# Fitting a minibinder to a lysine-rich face of a Flavobacteriales adenyltransferase

How do you grip a surface made largely of lysines? Their positive charges invite acidic partners, but the side chains are flexible and comfortable in water, so a salt bridge has to be well placed to repay the cost of forming it. That is the problem at this site on nicotinic acid mononucleotide adenyltransferase from an unclassified Flavobacteriales bacterium, where lysine-rich strands lie beside a loop with exposed hydrophobic residues.

The target sequence, possibly one domain of the protein: MKIIVTIIFLLTFTPSFSQTNEVTLNKKKKQNIEISYSSGELKEKGKKKLMKKLSSTNSGRINGVMAYFKHGKWIEFYKNGKKKRIVIYNKDEIVSVKKEWDENGNRIN

The starting minibinder, 81 residues long: SHFVAANIRIAAESNDPAEIAGAADRLVYYYIREANAGRDVSLEDIRLTIRILERQSDQYDDAKAIDDQFDDFQDLLAQVQ

Computed backbone of the complex, before any changes:
Amino acid sequence: MKIIVTIIFLLTFTPSFSQTNEVTLNKKKKQNIEISYSSGELKEKGKKKLMKKLSSTNSGRINGVMAYFKHGKWIEFYKNGKKKRIVIYNKDEIVSVKKEWDENGNRIN
Amino acid sequence: SHFVAANIRIAAESNDPAEIAGAADRLVYYYIREANAGRDVSLEDIRLTIRILERQSDQYDDAKAIDDQFDDFQDLLAQVQ
């Protein structure tokens, strides 16, 4: 995966200090992810977003390493192919469990 | 705005996932342009659109186009709220 722009600015060229806070969709920082059971069936799918992983070094100095985290809507499946859970993630944390079913397709929530 | 209202209505009422996603795409870029121009954006309309996309996603077995727009709107909301 190519690391885009922000890290390049820090390593090769400094960004202009006149750069403003621009609203953008950051589509280049997102990947579609599908994860399967070891037996081959689809287990879950969604997106991961490239985001800063904060780490602390010395007296409160924070060094960021970029990593991919679960982001947005994720769909989980049972091995039988039926939906198990629909959740919203932010930075690998579940923000909301929208829907959940048992293995027979009955809604739990 | 007539533009916003018309596209919210399309997203809410269309039976075509591509048309739903198209309306959402027009809305998200409209709000991006408004925010970058320094104008206020309606958080209420953005949140309404998110709820519409969530409901519409549930109506189709293959809702990827709608889900992509849902994700884009969540990113928009996080930046403007």
């Amino acid at each position: 995966m190519k690391i885009i722009v922000t890290i390049i600015f820090l390593l090769t060229f400094t960004p202009s200090f006149s750069q403003t806070n621009e609203v953008t969709l950051n589509k280049k920082k997102k990947q579609n992810i599908e994860i399967s059971y070891s037996s081959g069936e689809l287990k879950e799918k969604g997106k991961k977003k490239l985001m800063k992983k904060l780490s602390s070094t010395n007296s409160g100095r924070i060094n960021g390493v970029m990593a991919y985290f679960k982001h947005g809507k994720w769909i989980e499946f049972y091995k039988n192919g039926k939906k198990k859970r629909i959740v919203i993630y932010n930075k690998d944390e579940i923000v909301s469990v929208k829907k959940e079913w048992d293995e027979n397709g009955n809604r739990i929530n | 705005s007539h533009f916003v209202a018309a596209n919210i209505r399309i997203a809410a009422e269309s039976n075509d996932p591509a048309e739903i996603a198209g309306a959402a795409d027009r809305l998200v870029y409209y709000y991006i342009r408004e925010a970058n121009a320094g104008r206020d954006v309606s958080l209420e309309d953005i949140r309404l659109t998110i709820r519409i996309l969530e409901r519409q996603s549930d109506q189709y077995d293959d809702a990827k186009a709608i889900d992509d727009q849902f994700d884009d709107f969540q990113d928009l909301l996080a930046q403007v709220q």

Structures and outcomes here are all computed, so every statement about binding is a prediction, not a measurement.

In the starting model, binder helix 2 rests against target V23 and L25, while helices 3 and 4 present acidic and polar groups to the lysines. Each candidate is built on the running best, initially the starting design, and compared with it.

## An outlying loop and the contact helices

The first candidate is N15T, in a binder loop where the asparagine makes no steady contact with the target. The prediction is that this is probably a better binder. T15 makes no steady contact either, so the interface does not explain the gain. N15T is carried forward into the running best.

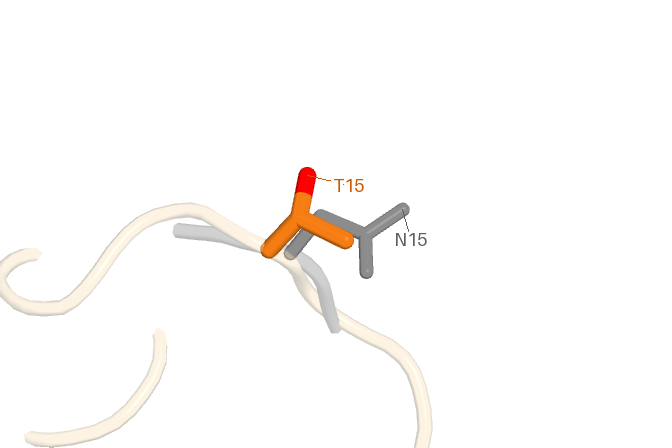
The N15T edit, with the old side chain gray and the new one orange; target residues are blue in close-ups, but none is near enough to appear here. Each close-up shows one of several predicted models, with close polar atoms joined by dashes; the discussion ignores those that don't recur across predictions.

Next come D67H and D68Y, both on helix 4. Binder D67 packs against target K73 and forms a salt bridge with it, while D68 pairs with target K47. This variant is predicted to bind far less tightly than the running best, and the model cannot place it reliably. Trading neighboring carboxylates for bulky, largely neutral rings plausibly costs both charge pairing and fit, though the blame cannot be divided between them.

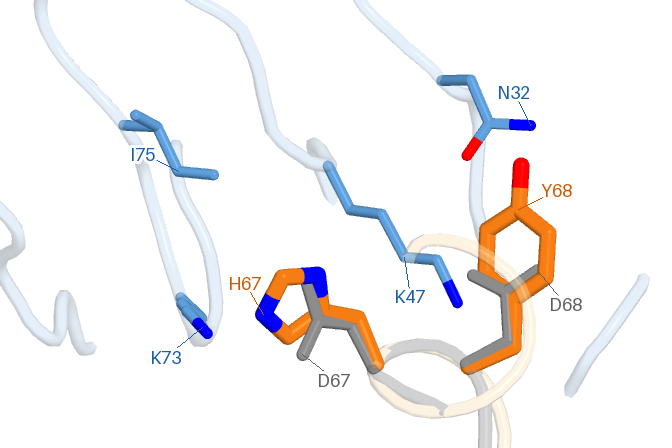
D67H and D68Y overlaid on the earlier design's pose, with target N32, K47, K73 and I75.

A35L enlarges a helix 2 alanine that sits against target V23. With this edit, the target is expected to be bound far more weakly. L35 still touches V23, and binder D71 gains packing against target K30, so the contacts offer no clear explanation. Leucine may simply be too large for a spot where a methyl group already reaches its partner.

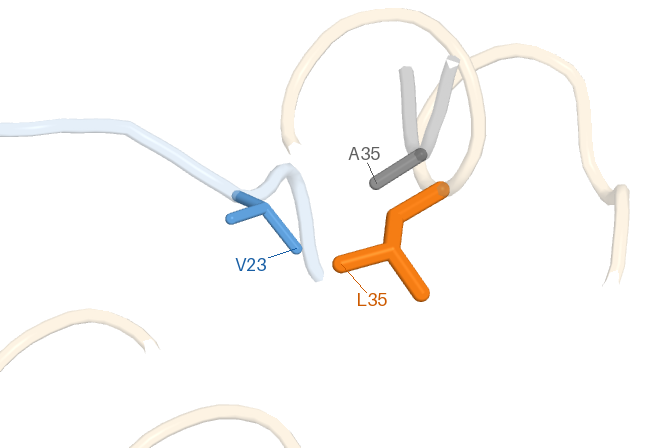
A35L beside target V23.

## The V23–L25 loop and the K98–K99 edge

V28A comes together with E54R. Binder V28, on helix 2, packs against target L25, and E54, on helix 3, forms a salt bridge with target K98. The computed verdict is a much worse binder, with no dependable docking arrangement. Alanine offers L25 less surface and arginine puts a positive charge near a lysine, so either edit could be responsible.

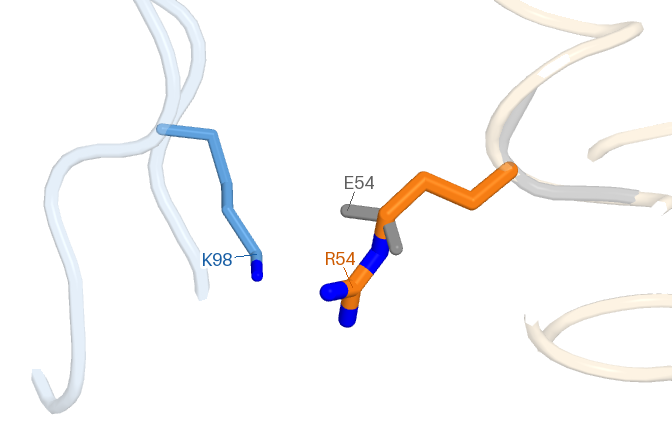
E54R overlaid on the earlier design's pose, with target K98.

Q79D alters the far end of helix 4, where the glutamine lies against target V23 and hydrogen bonds to the backbone of target T24. The variant is modeled as binding much less tightly than the running best, and its position on the target becomes uncertain. Aspartate is shorter and lacks the amide donor, so it probably cannot reproduce glutamine's reach to the loop.

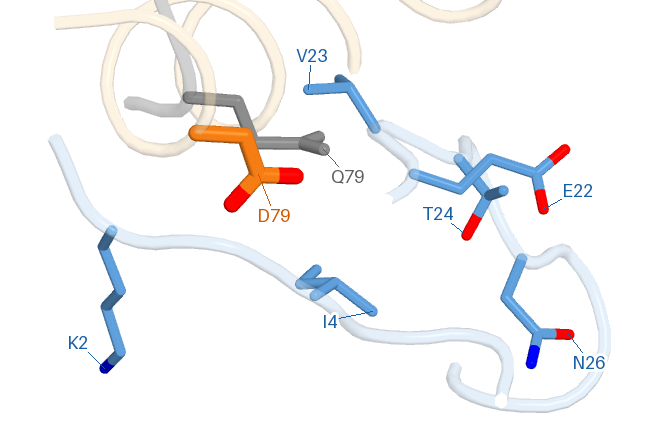
Q79D with target E22, V23, T24 and N26 among the surrounding residues.

The following candidate pairs D58S with L76I. Binder D58, on helix 3, makes a salt bridge with target K99, while L76, on helix 4, only grazes target V23. After these edits, predicted binding is far worse, and no convincing complex emerges. Serine gives up the charge, and the beta-branched isoleucine suits a helix less well than leucine does, but their effects are not separated here.

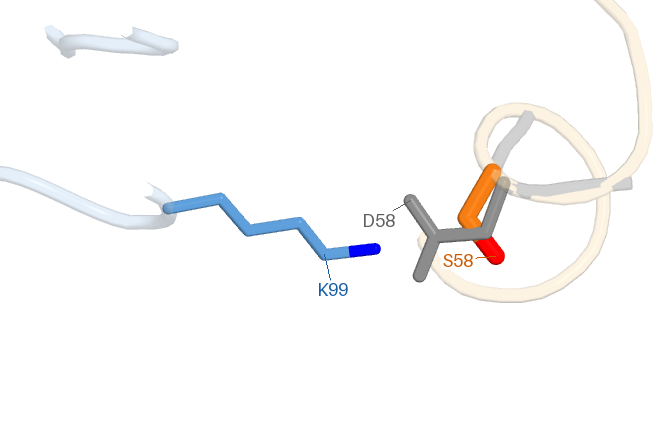
D58S overlaid on the earlier design's pose, with target K99.

I32A trims the helix 2 residue that contacts both target V23 and L25. The model rates it as probably a much worse binder and finds no secure placement for it. Since this edit stands alone, it makes a good case that the isoleucine matters. The likely reason is that a methyl group cannot cover both hydrophobic side chains.

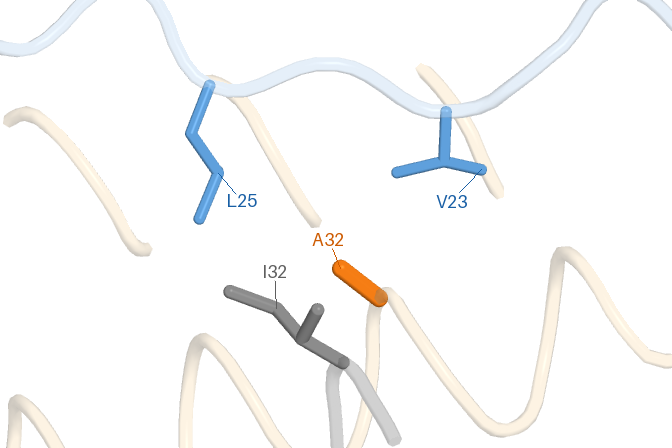
I32A with target V23 and L25.

## The aspartates of helix 4

D67L puts a hydrocarbon where binder D67 both packs against target K73 and pairs with its charge. This variant is predicted to bind far less tightly than the running best, without a well-defined binding mode. Leucine could in principle lie along the lysine's carbon chain, but that seems a poor substitute for a carboxylate placed at its tip.

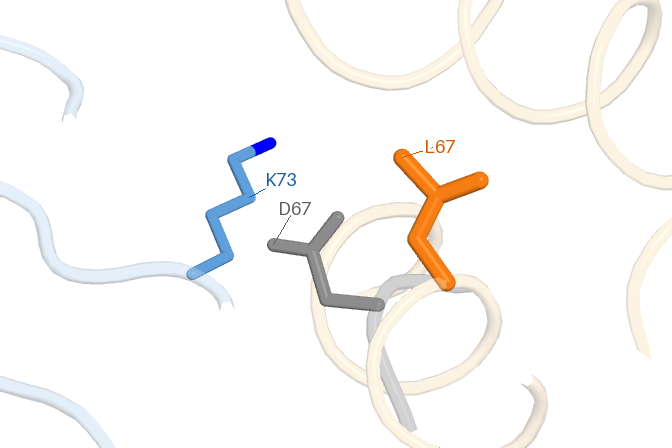
D67L overlaid on the earlier design's pose, with target K73.

D68K and D71E are tried together. Binder D68 pairs with target K47, and D71 bridges target K30 and K47 while hydrogen bonding to target H71. With both edits, the target is expected to be held much more weakly, and the docking is unresolved. Repulsion between the new lysine and K47 is an obvious suspect, although the longer glutamate could also be misplacing its charge.

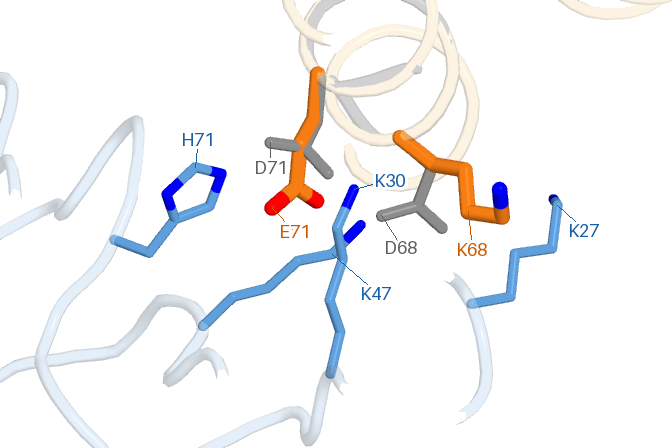
D68K and D71E overlaid on the earlier design's pose, with target K27, K30, K47 and H71.

D67E adds one methylene to the acid that contacts target K73. The prediction is a far worse binder, for which the model settles on no trustworthy arrangement. The charge is unchanged, so being acidic is evidently not enough at this position. Taken with D67L, the result suggests that aspartate's short reach matters along with its chemistry.

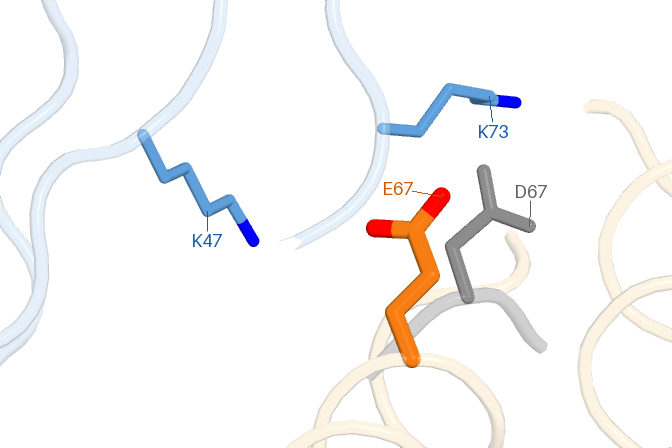
D67E with target K47 and K73.

D71I and D75Q change successive turns of helix 4. Binder D71 engages target K30, K47 and H71, and D75 forms salt bridges with target K30 and K49. In the computation, this variant binds much less tightly than the running best and cannot be located with any certainty. Removing both acids probably leaves this cluster of lysines short of partners, though neither edit is tested alone.

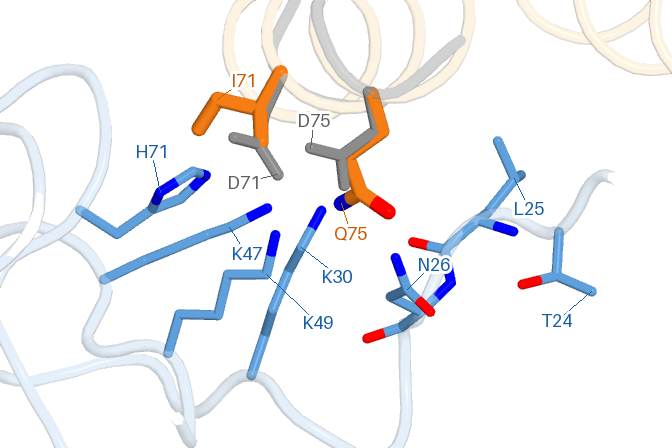
D71I and D75Q overlaid on the earlier design's pose, with target K30, K47, K49 and H71 among the residues drawn.

## Helix 3, the connecting loop and helix 4

Y60A is combined with Q79F. Binder Y60 sits in the loop between helices 3 and 4 with no steady target contact, while Q79 touches target V23 and hydrogen bonds to the T24 backbone. Following these edits, binding is expected to be far poorer, and the modeled complex is unreliable. Phenylalanine cannot make that hydrogen bond, but losing the tyrosine might also unsettle the binder's own structure.

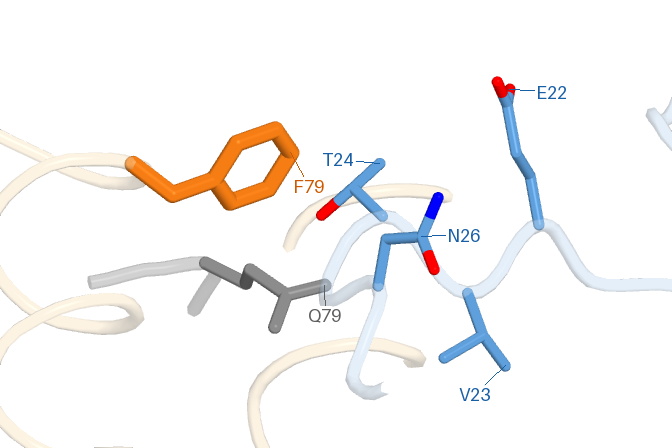
Q79F with target E22, V23, T24 and N26.

E54W and D67P replace the binder's acidic partners for target K98 and K73, respectively. The model calls this a much worse binder and gives it no firm position. Neither new residue can form a salt bridge, and proline may also distort helix 4. Because other edits at D67 are damaging alone, this says little about tryptophan at position 54.

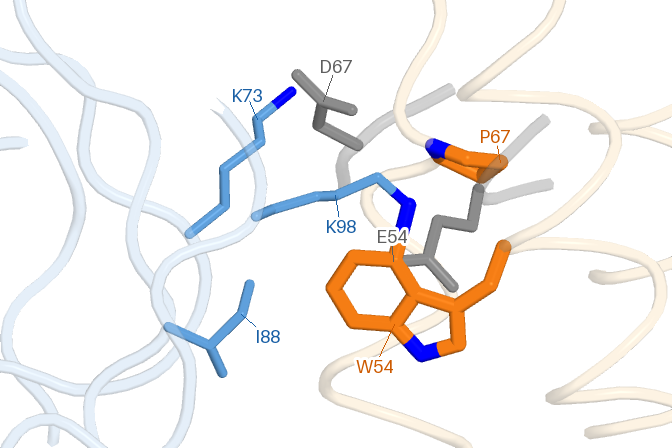
E54W and D67P with target K73, I88 and K98.

S57K appears alongside D67L. Binder S57, on helix 3, hydrogen bonds to target K73, the same lysine that D67 holds from helix 4. The variant is predicted to bind far less tightly than the running best, with no credible docked structure. A positive charge beside K73 looks unhelpful, but D67L already causes a large predicted loss, so we learn only that S57K does not rescue it.

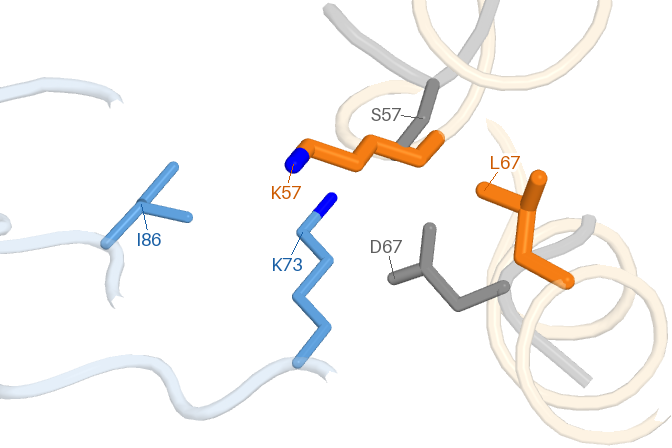
S57K and D67L overlaid on the earlier design's pose, with target K73 and I86.

## Around V23 and along helix 4

N36M and D75W edit different helices. Binder N36, on helix 2, packs against target V23 and hydrogen bonds to its backbone, while D75, on helix 4, pairs with target K30 and K49. With these edits, modeled binding is much weaker, and where the binder sits is unclear. Both replace a short polar group with a larger hydrophobic one, and either lost interaction could account for the drop.

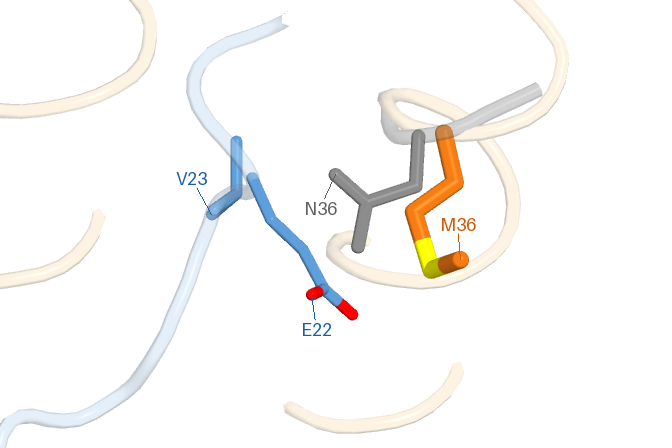
N36M overlaid on the earlier design's pose, with target E22 and V23.

N36K changes only the asparagine that grips the side chain and backbone of target V23. By prediction, this is probably a worse binder. K36 merely brushes target N21 and V23, and the backbone hydrogen bond is gone. The compact amide seems to suit this spot better than a long, flexible side chain does.

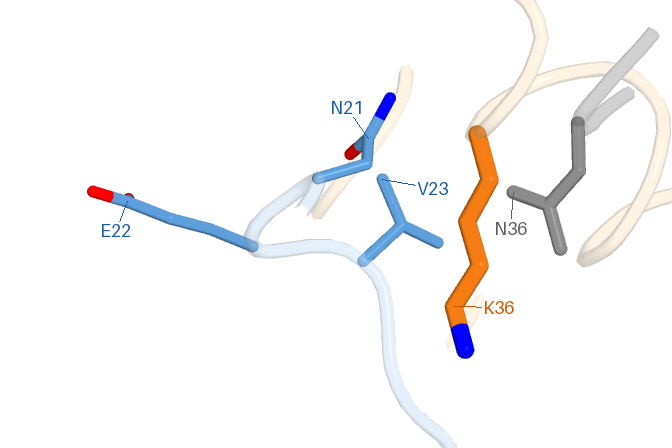
N36K with target N21, E22 and V23.

E54F comes with L76K. Binder E54 pairs with target K98, and L76 makes only glancing contact with target V23. This variant is computed to bind far less tightly than the running best, and it yields no reliable complex. The pair removes an acid and adds a base, plausibly a poor trade against so many lysines, but the individual contributions are unknown.

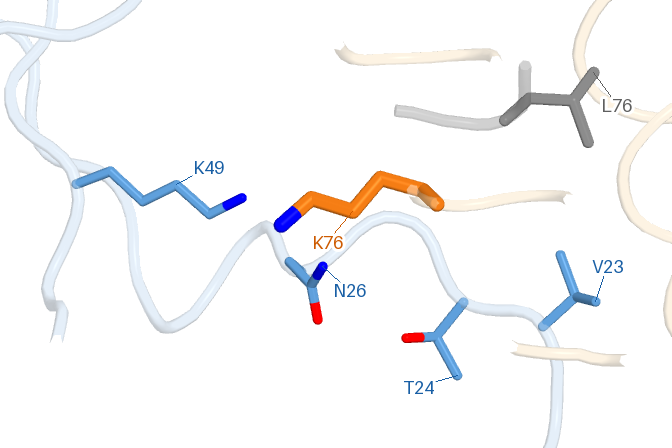
L76K overlaid on the earlier design's pose, with target V23, T24, N26 and K49.

Q79N keeps the amide but shortens the side chain that reaches target V23 and the T24 backbone. After this edit, the target is expected to be bound much more weakly, and the binder's placement is doubtful. Together with the aspartate and phenylalanine variants, this suggests that position 79 needs an amide at glutamine's length.

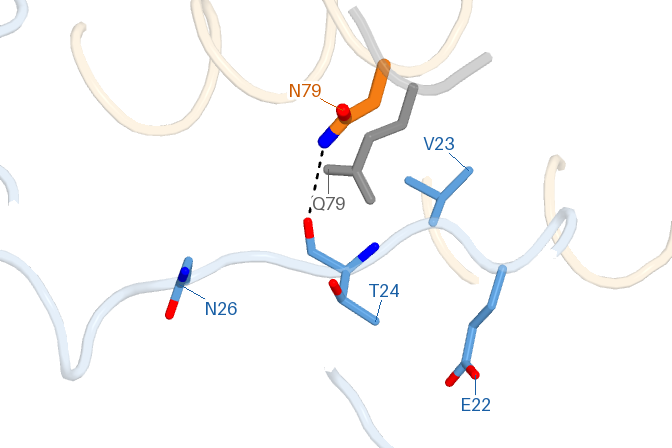
Q79N with target E22, V23, T24 and N26.

K64N and Q69A both lie on helix 4. Binder K64 only skims target N32, and Q69 has no steady target contact. The prediction is a far better binder, and both edits are carried forward. N64 now hydrogen bonds to target K47, while A69 stays out of steady contact. Elsewhere, binder D58 gains a backbone hydrogen bond with target K99, and D71 loses its salt bridge with K47. Replacing a positive charge near K47 with a hydrogen bond acceptor is an attractive explanation, but alanine may also stabilize the helix, so the credit belongs to the pair.

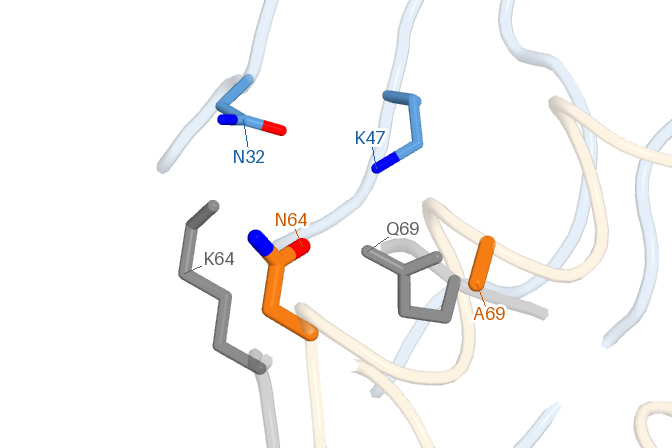
K64N and Q69A with target N32 and K47.

## The whole interface

The best design overall carries N15T, K64N and Q69A. It is predicted to bind far better than the starting design, with a confidently modeled interface.

Its sequence: SHFVAANIRIAAESTDPAEIAGAADRLVYYYIREANAGRDVSLEDIRLTIRILERQSDQYDDANAIDDAFDDFQDLLAQVQ

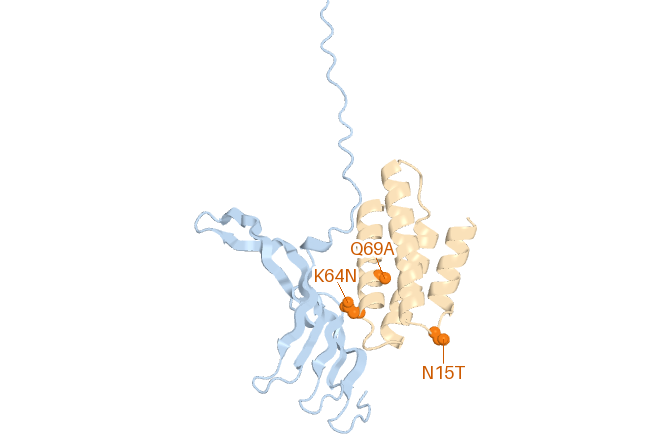
The final complex, with the target pale blue, the binder pale orange and the side chains that differ from the start shown as orange spheres.

In this model the loop between helices 3 and 4 also takes part. Binder Y60 and D61 make backbone hydrogen bonds with target K73. D61 also pairs with target K83 and K99 and rests against I86, while D62 pairs with target K45 and rests against I75. Target K98 is now partnered by binder D58 rather than E54.

## What this target wants

At the target's V23–L25 loop, the predictions favor close hydrophobic packing from binder V28, Y29, I32 and A35, with a substantial side chain at 32 and a small one at 35. They also favor amides that reach the loop's backbone: asparagine at 36 and glutamine at 79.

Across the lysines, they favor short acids, with binder D67 facing target K73, D68 facing K47, and D71, D72 and D75 gathered around K30. The evidence is most direct for D67, since the others were edited only in pairs or left untouched. Binder S57, D58, D61 and D62 extend this polar surface, and a neutral asparagine at 64 is favored in combination with alanine at 69.

The predictions argue against swapping these acids for hydrophobic or basic residues, and against assuming that a similar side chain will do, as D67E and Q79N show. The predicted gains here come from editing positions with little or no target contact while keeping the established contact residues in place.